Side-chain swaps in a minibinder for Cys-tRNA(Pro)/Cys-tRNA(Cys) deacylase

The starting design was a 79-residue, three-helix minibinder, modelled with its first two helices lying against its target, Cys-tRNA(Pro)/Cys-tRNA(Cys) deacylase. All structures and changes in binding were computed, and none was measured experimentally.

Target sequence: MTPALDLLKKVRAEHRIHSYEHDPKAASYGLEAAEKLGLDPAQVFKTLLASSEKGELLVAVVPVVGSLDLKALAHAAGVKKVEMADPAAAQRSTGYLLGGISPLGQKKRLRTFIDITAQPFPTIFVSAGRRGLEVELSAAVLAEHTQATFAPIGRA

Starting binder sequence: MTEEELRRQARRFRRRQARRAREVYREARAGRLSPEERERAIEEFAGIFDMMDAQVPDDPEEARALRARINRAIALLER

Predicted complex (target, then binder):
Amino acid sequence: MTPALDLLKKVRAEHRIHSYEHDPKAASYGLEAAEKLGLDPAQVFKTLLASSEKGELLVAVVPVVGSLDLKALAHAAGVKKVEMADPAAAQRSTGYLLGGISPLGQKKRLRTFIDITAQPFPTIFVSAGRRGLEVELSAAVLAEHTQATFAPIGRA
Amino acid sequence: MTEEELRRQARRFRRRQARRAREVYREARAGRLSPEERERAIEEFAGIFDMMDAQVPDDPEEARALRARINRAIALLER
Repeated sequence: MTPALDLLKKVRAEHRIHSYEHDPKAASYGLEAAEKLGLDPAQVFKTLLASSEKGELLVAVVPVVGSLDLKALAHAAGVKKVEMADPAAAQRSTGYLLGGISPLGQKKRLRTFIDITAQPFPTIFVSAGRRGLEVELSAAVLAEHTQATFAPIGRA
Repeated sequence: MTEEELRRQARRFRRRQARRAREVYREARAGRLSPEERERAIEEFAGIFDMMDAQVPDDPEEARALRARINRAIALLER
């Protein structure tokens, strides 16, 4: 179905798939997912890409109710500075369209950081690789299959 | 990272996205985008708002103008 779901099935990771009919006019994909699925917005996470000063792409998973803290991400990654990735490079490297990036099953292996606010929840929700398709899984399982580091990279 | 570096990043990002939005709008008006290209453009633009939110708010008026331009492009693509 998607590379993210194919990965989870292949490794037999515990997860649940959720789908909803997306509205093309929605300005925030993550808030739409929370509303349409009846979820606590703090439990829903978006996936963004940033680029370091040396051109390394980094994957950041932060709550949909907040934004990515670029200084915090640079610190967590041990790099001098980061900026938001070029959209074309982000899509090419991950194999996903920007509005549906999953941290799972990306075309290239990229260092991945998950905001620490994910840890207290029994499960969280991230895109499964296209708009209108979410996957629910524990933050620990997500970190295992993305080789992610937890860090305080989000801001309210 | 310095405040000036962050401001430069924000301005560069907005200029690139404004250029992209104008290009897509023109292609859509001309009928030169396939249904698949239209869907990809909508998804790309929707993802841009979260990336804009990560930028420092160095020029709120220019940021609002860019959001308006993107929304206008999305509206055309959805017709």

Binder helix 1 followed target residues 81 to 83, with Gln9 hydrogen bonding to the backbone of target Val82. Helix 2 set Ile48 and Met51 on a hydrophobic patch formed by target Met84, Ala85, Pro87 and Leu98. Its Arg40 and Glu43 met the target loop around Leu97, and its Asp50 formed a salt bridge with target Lys46. Helix 3 reached target Pro24 through Glu78.

The first variant, Ile48Leu, was predicted to weaken binding greatly. Ile48 had rested against target Pro87 and Leu98, whereas the leucine variant could not be placed reliably. The two side chains are the same size, so shape probably mattered here.

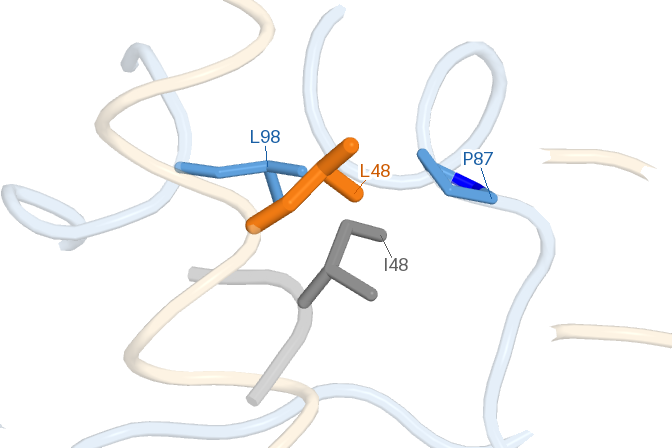
Ile48Leu is shown with the old side chain in gray, the new one in orange, and target Pro87 and Leu98 in blue. In every panel, a dashed line is a polar contact in that particular model; some don't hold up in repeat predictions, and the text doesn't count them.

Glu44Leu, in helix 2, was disfavored by the calculation. Glutamate had only grazed target Gln91 and Leu98, while leucine settled against target Pro87 and Gln91. However, binder Glu43 lost its backbone hydrogen bond to target Gly99, and Ile48 left target Leu98. The local gain apparently came at the neighbors' expense.

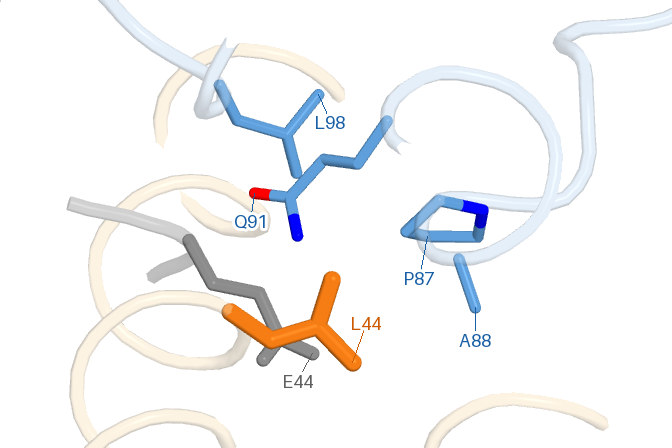
Glu44Leu is shown beside target Pro87, Gln91 and Leu98.

Gln9Tyr/Gln17Met/Glu43Trp was expected to hurt badly. It put bulky aromatics at two hydrogen-bonding positions and changed a helix 1 residue at the edge of target Pro87. No dependable complex emerged, and the effects of the three swaps could not be separated.

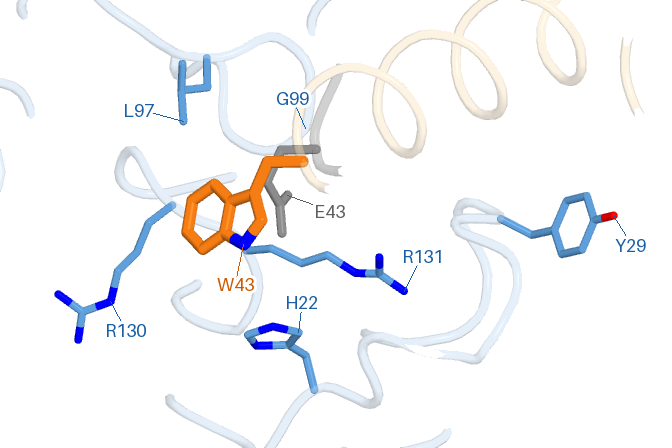
Glu43Trp is shown among target Tyr29, Leu97, Gly99, Arg130 and Arg131.

The calculation strongly disfavored Met51Ile. Methionine had spanned target Met84, Ala85 and Leu98, but with isoleucine the binding mode became uncertain. A shorter, branched side chain may be unable to match methionine's flexible reach.

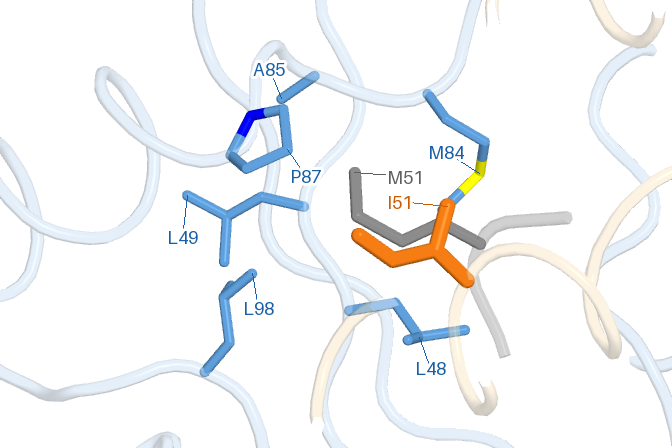
Met51Ile is shown with target Met84, Ala85 and Leu98.

Arg40Asp was predicted to strengthen binding greatly and became the current lead. Both side chains touched target Leu97, but nearby binder Glu43 now gained hydrogen bonds to the backbones of target Gly100 and Arg131, although Ile48 lost contact with target Pro87. Replacing a positive charge with a negative one may have eased the approach to the target loop bearing Arg130 and Arg131.

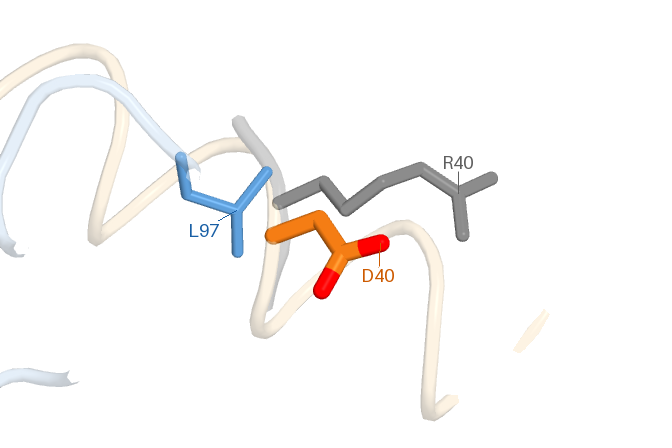
Arg40Asp is shown next to target Leu97.

On this background, Met1Ile/Gln9Arg/Val56Asp was strongly disfavored. Arg9 formed a salt bridge with target Glu83, but lost the hydrogen bond to target Val82 and brought its positive charge close to target Lys81. Ile1 gave up most of methionine's contact with target Lys71 and Lys81, while loop position 56 remained at the fringe of target Arg155. The salt bridge seemingly could not offset the losses.

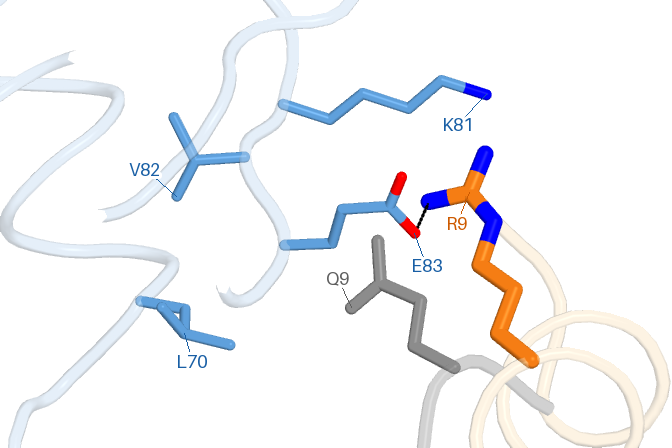
Gln9Arg is shown alongside target Lys81, Val82 and Glu83.

Glu44Asp was predicted to weaken binding. The shorter acid turned a marginal contact into a hydrogen bond with the backbone of target Leu98, but helix 1 lost contacts with target Leu70 and Pro87. As with leucine, closer engagement at position 44 appeared to disturb the fit elsewhere.

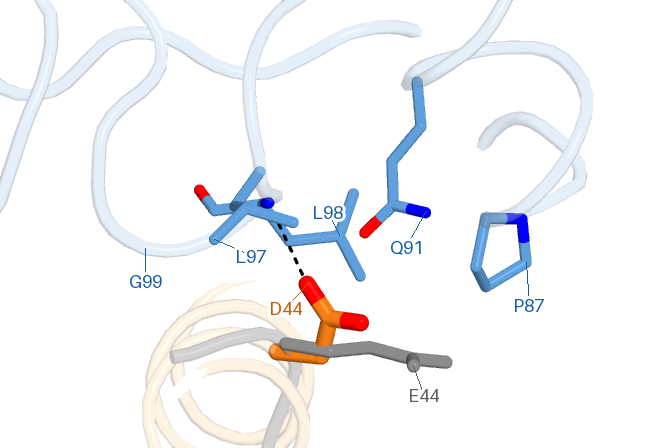
Glu44Asp is shown near target Pro87, Gln91 and Leu98.

Asp50Ile/Gln55Asp was expected to hurt considerably. In the current lead, Asp50 only skirted target Tyr29, Lys46 and Leu48, while loop residue Gln55 lay against target Met84. The variant had no convincing placement. Removing an acid near a lysine and adding one beside a hydrophobic residue were both plausible costs.

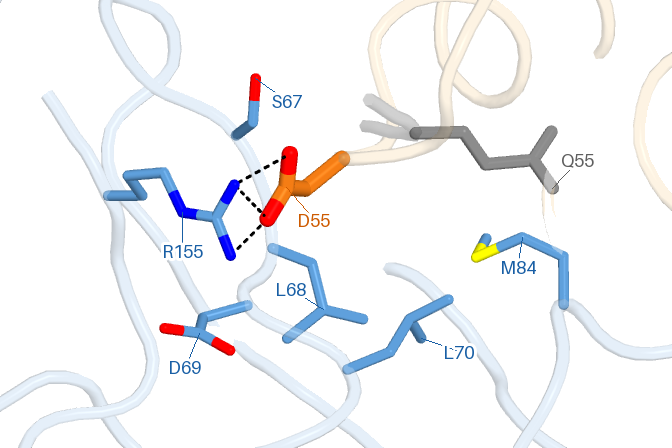
Gln55Asp is shown with target Leu70, Met84 and Arg155.

For Leu6Ala, the prediction was much weaker binding. Leucine had reached from helix 1 to target Leu70, whereas alanine made no lasting contact. The hydrogen bond from Gln9 to target Val82 and the contact of Phe13 with target Met84 also disappeared, suggesting that leucine's bulk helped seat the whole helix.

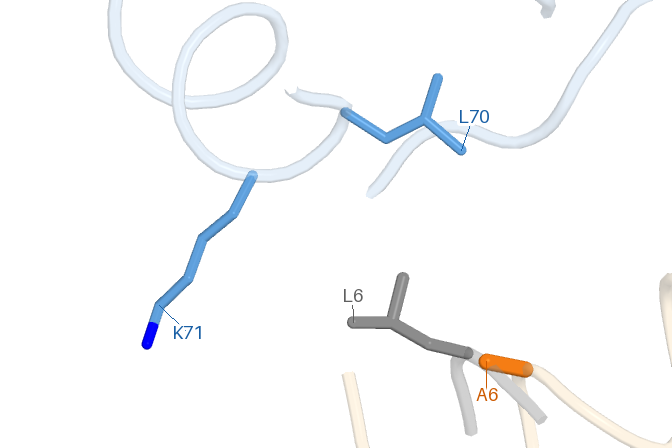
Leu6Ala is shown beside target Leu70 and Lys71.

Glu61Ala/Asn71Arg was favored by the calculation and joined Arg40Asp in the current lead. Neither helix 3 position had engaged the target, but the long Arg71 side chain now hydrogen bonded to the backbone of target Ala27. Binder Glu43 also leaned on target Arg131, and Ile48 regained target Pro87. Ala61 stayed out of contact, though an indirect contribution could not be excluded.

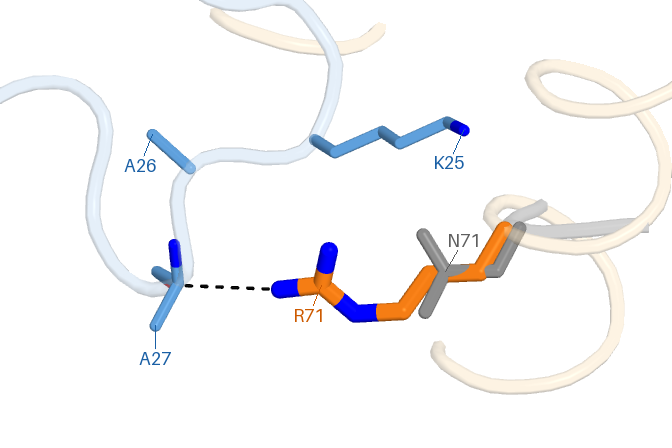
Asn71Arg is shown by target Lys25, Ala26 and Ala27.

Glu78Arg was expected to hurt. Both residues lay against target Pro24, so the contacts did not explain the result. Repulsion from neighboring target Lys25 was one possibility.

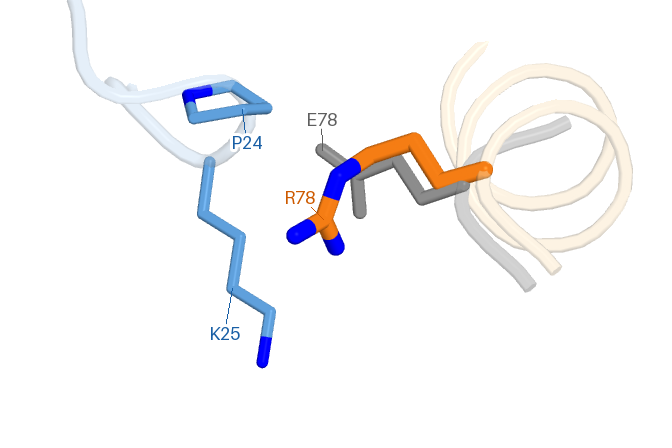
Glu78Arg is shown with target Pro24 and Lys25.

Gln9Val/Glu43Asp/Asp53Pro was predicted to weaken binding sharply, and it yielded no trustworthy complex. Valine lacks the amide with which Gln9 could bond to target Val82, and aspartate might fall short of the backbones of target Gly100 and Arg131. Asp53 had made little contact, but proline could distort helix 2. Any of these might have been responsible.

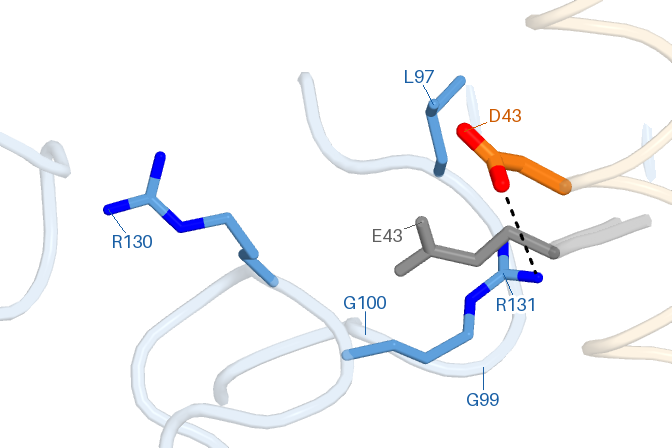
Glu43Asp is shown among target Leu97, Gly99, Gly100 and Arg131.

Met1Gln left predicted binding essentially unchanged, so the current lead stood. The binder's first residue kept its contact with target Lys81 and exchanged one with target Lys71 for a hydrogen bond to the backbone of target Val82, apparently an even trade.

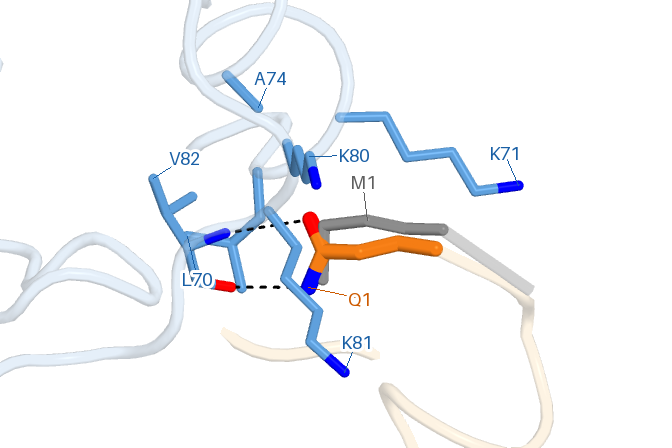
Met1Gln is shown near target Lys71, Lys81 and Val82.

The calculation heavily disfavored Met1Trp/Ile42Val/Glu43Tyr. Tyr43 preserved most of glutamate's contacts but lacked its hydrogen bond to target Gly100. Trp1 held target Lys81 without reaching target Lys71, position 42 remained peripheral, and Gln9 lost its bond to target Val82. The missing hydrogen bonds may have mattered, although no single swap could be blamed.

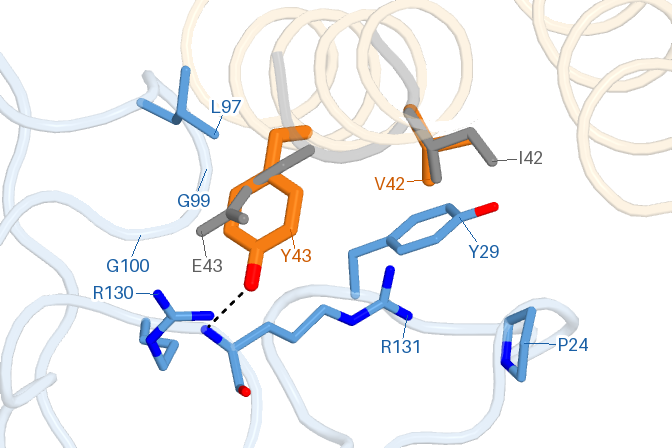
Glu43Tyr and Ile42Val are shown with target Pro24, Leu97, Gly100 and Arg131.

Met51Gly was expected to hurt severely, and it left the binder without a well-defined position. Glycine offers no side chain to cover target Met84, Ala85 and Leu98, and it tends to destabilize helices. Together with Met51Ile, this pointed to a need for a long hydrophobic side chain.

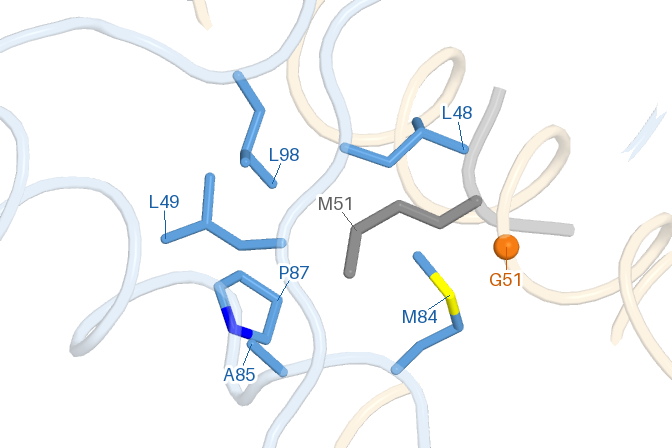
Met51Gly is shown beside target Met84, Ala85 and Leu98.

Arg71Phe was disfavored by the calculation. The ring merely brushed target Lys25 and Ala27 and could not replace arginine's hydrogen bond. This loop's backbone therefore seemed better served by a hydrogen bond donor than by nonpolar bulk.

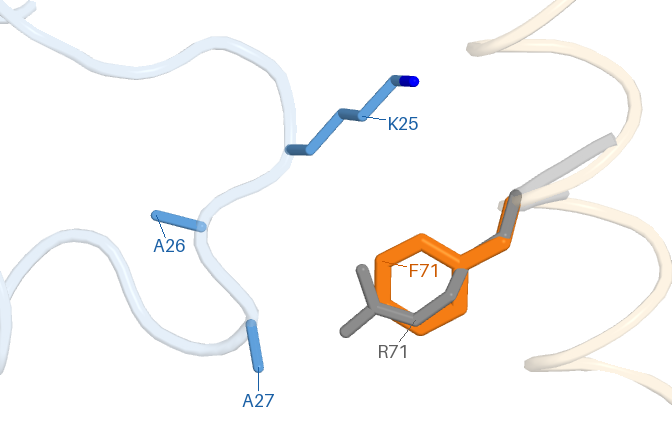
Arg71Phe is shown by target Lys25, Ala26 and Ala27.

Met1Gln/Met52Leu/Glu78Ala was predicted to strengthen binding and became the current lead. Gln1 again bonded to target Val82, while position 52 in helix 2 stayed off the interface. Ala78 retained contact with target Pro24, and binder Ile74 now met target Pro24 and Tyr29, perhaps because the smaller alanine let helix 3 approach. Since Met1Gln alone had been neutral, the gain probably involved one or both of the other swaps.

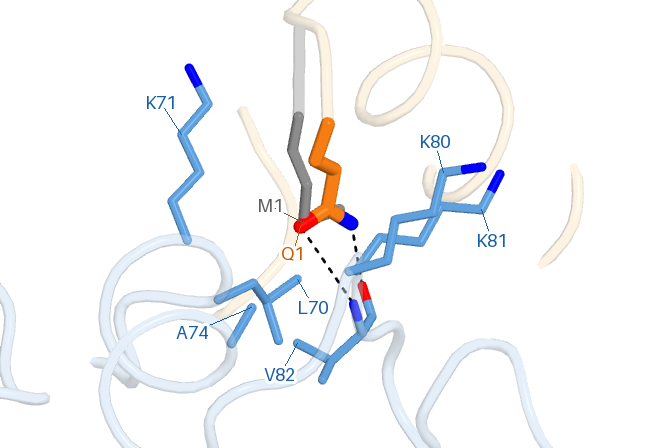
Met1Gln is shown with target Lys71, Lys81 and Val82.

This last variant was the best overall. It carried Met1Gln/Arg40Asp/Met52Leu/Glu61Ala/Asn71Arg/Glu78Ala, had a confidently modelled interface, and was predicted to bind far better than the starting design.

Final binder sequence: QTEEELRRQARRFRRRQARRAREVYREARAGRLSPEEREDAIEEFAGIFDMLDAQVPDDPAEARALRARIRRAIALLAR

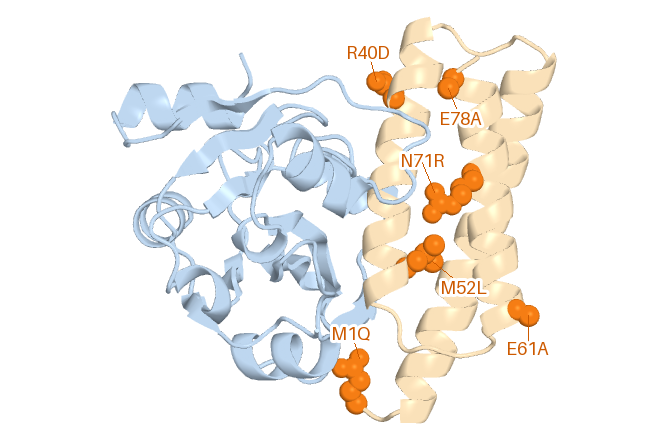
The final complex is shown with the target in pale blue, the binder in pale orange, and the side chains that differ from the start as orange spheres.

Against this target, the predictions favored a closely fitted hydrophobic center on helix 2, with isoleucine at binder position 48 and methionine at 51 covering target Met84, Ala85, Pro87 and Leu98. Beside it they favored aspartate at 40, the one single swap with a large predicted gain, and a glutamate at 43 that reached the backbones of target Gly100 and Arg131. Helix 1 did best with leucine at 6 and a glutamine at 9 bonding to target Val82, although positions 9 and 43 were changed only alongside other swaps. On helix 3, a long donor at 71 and possibly a small residue at 78 suited the target loop from Pro24 to Ala27.

The calculations argued against reshaping the side chains at binder positions 48 and 51, trimming Leu6, placing arginine at 40 or 78, and replacing Glu44 with leucine or aspartate. A new contact was no guarantee of stronger predicted binding when established contacts were lost with it.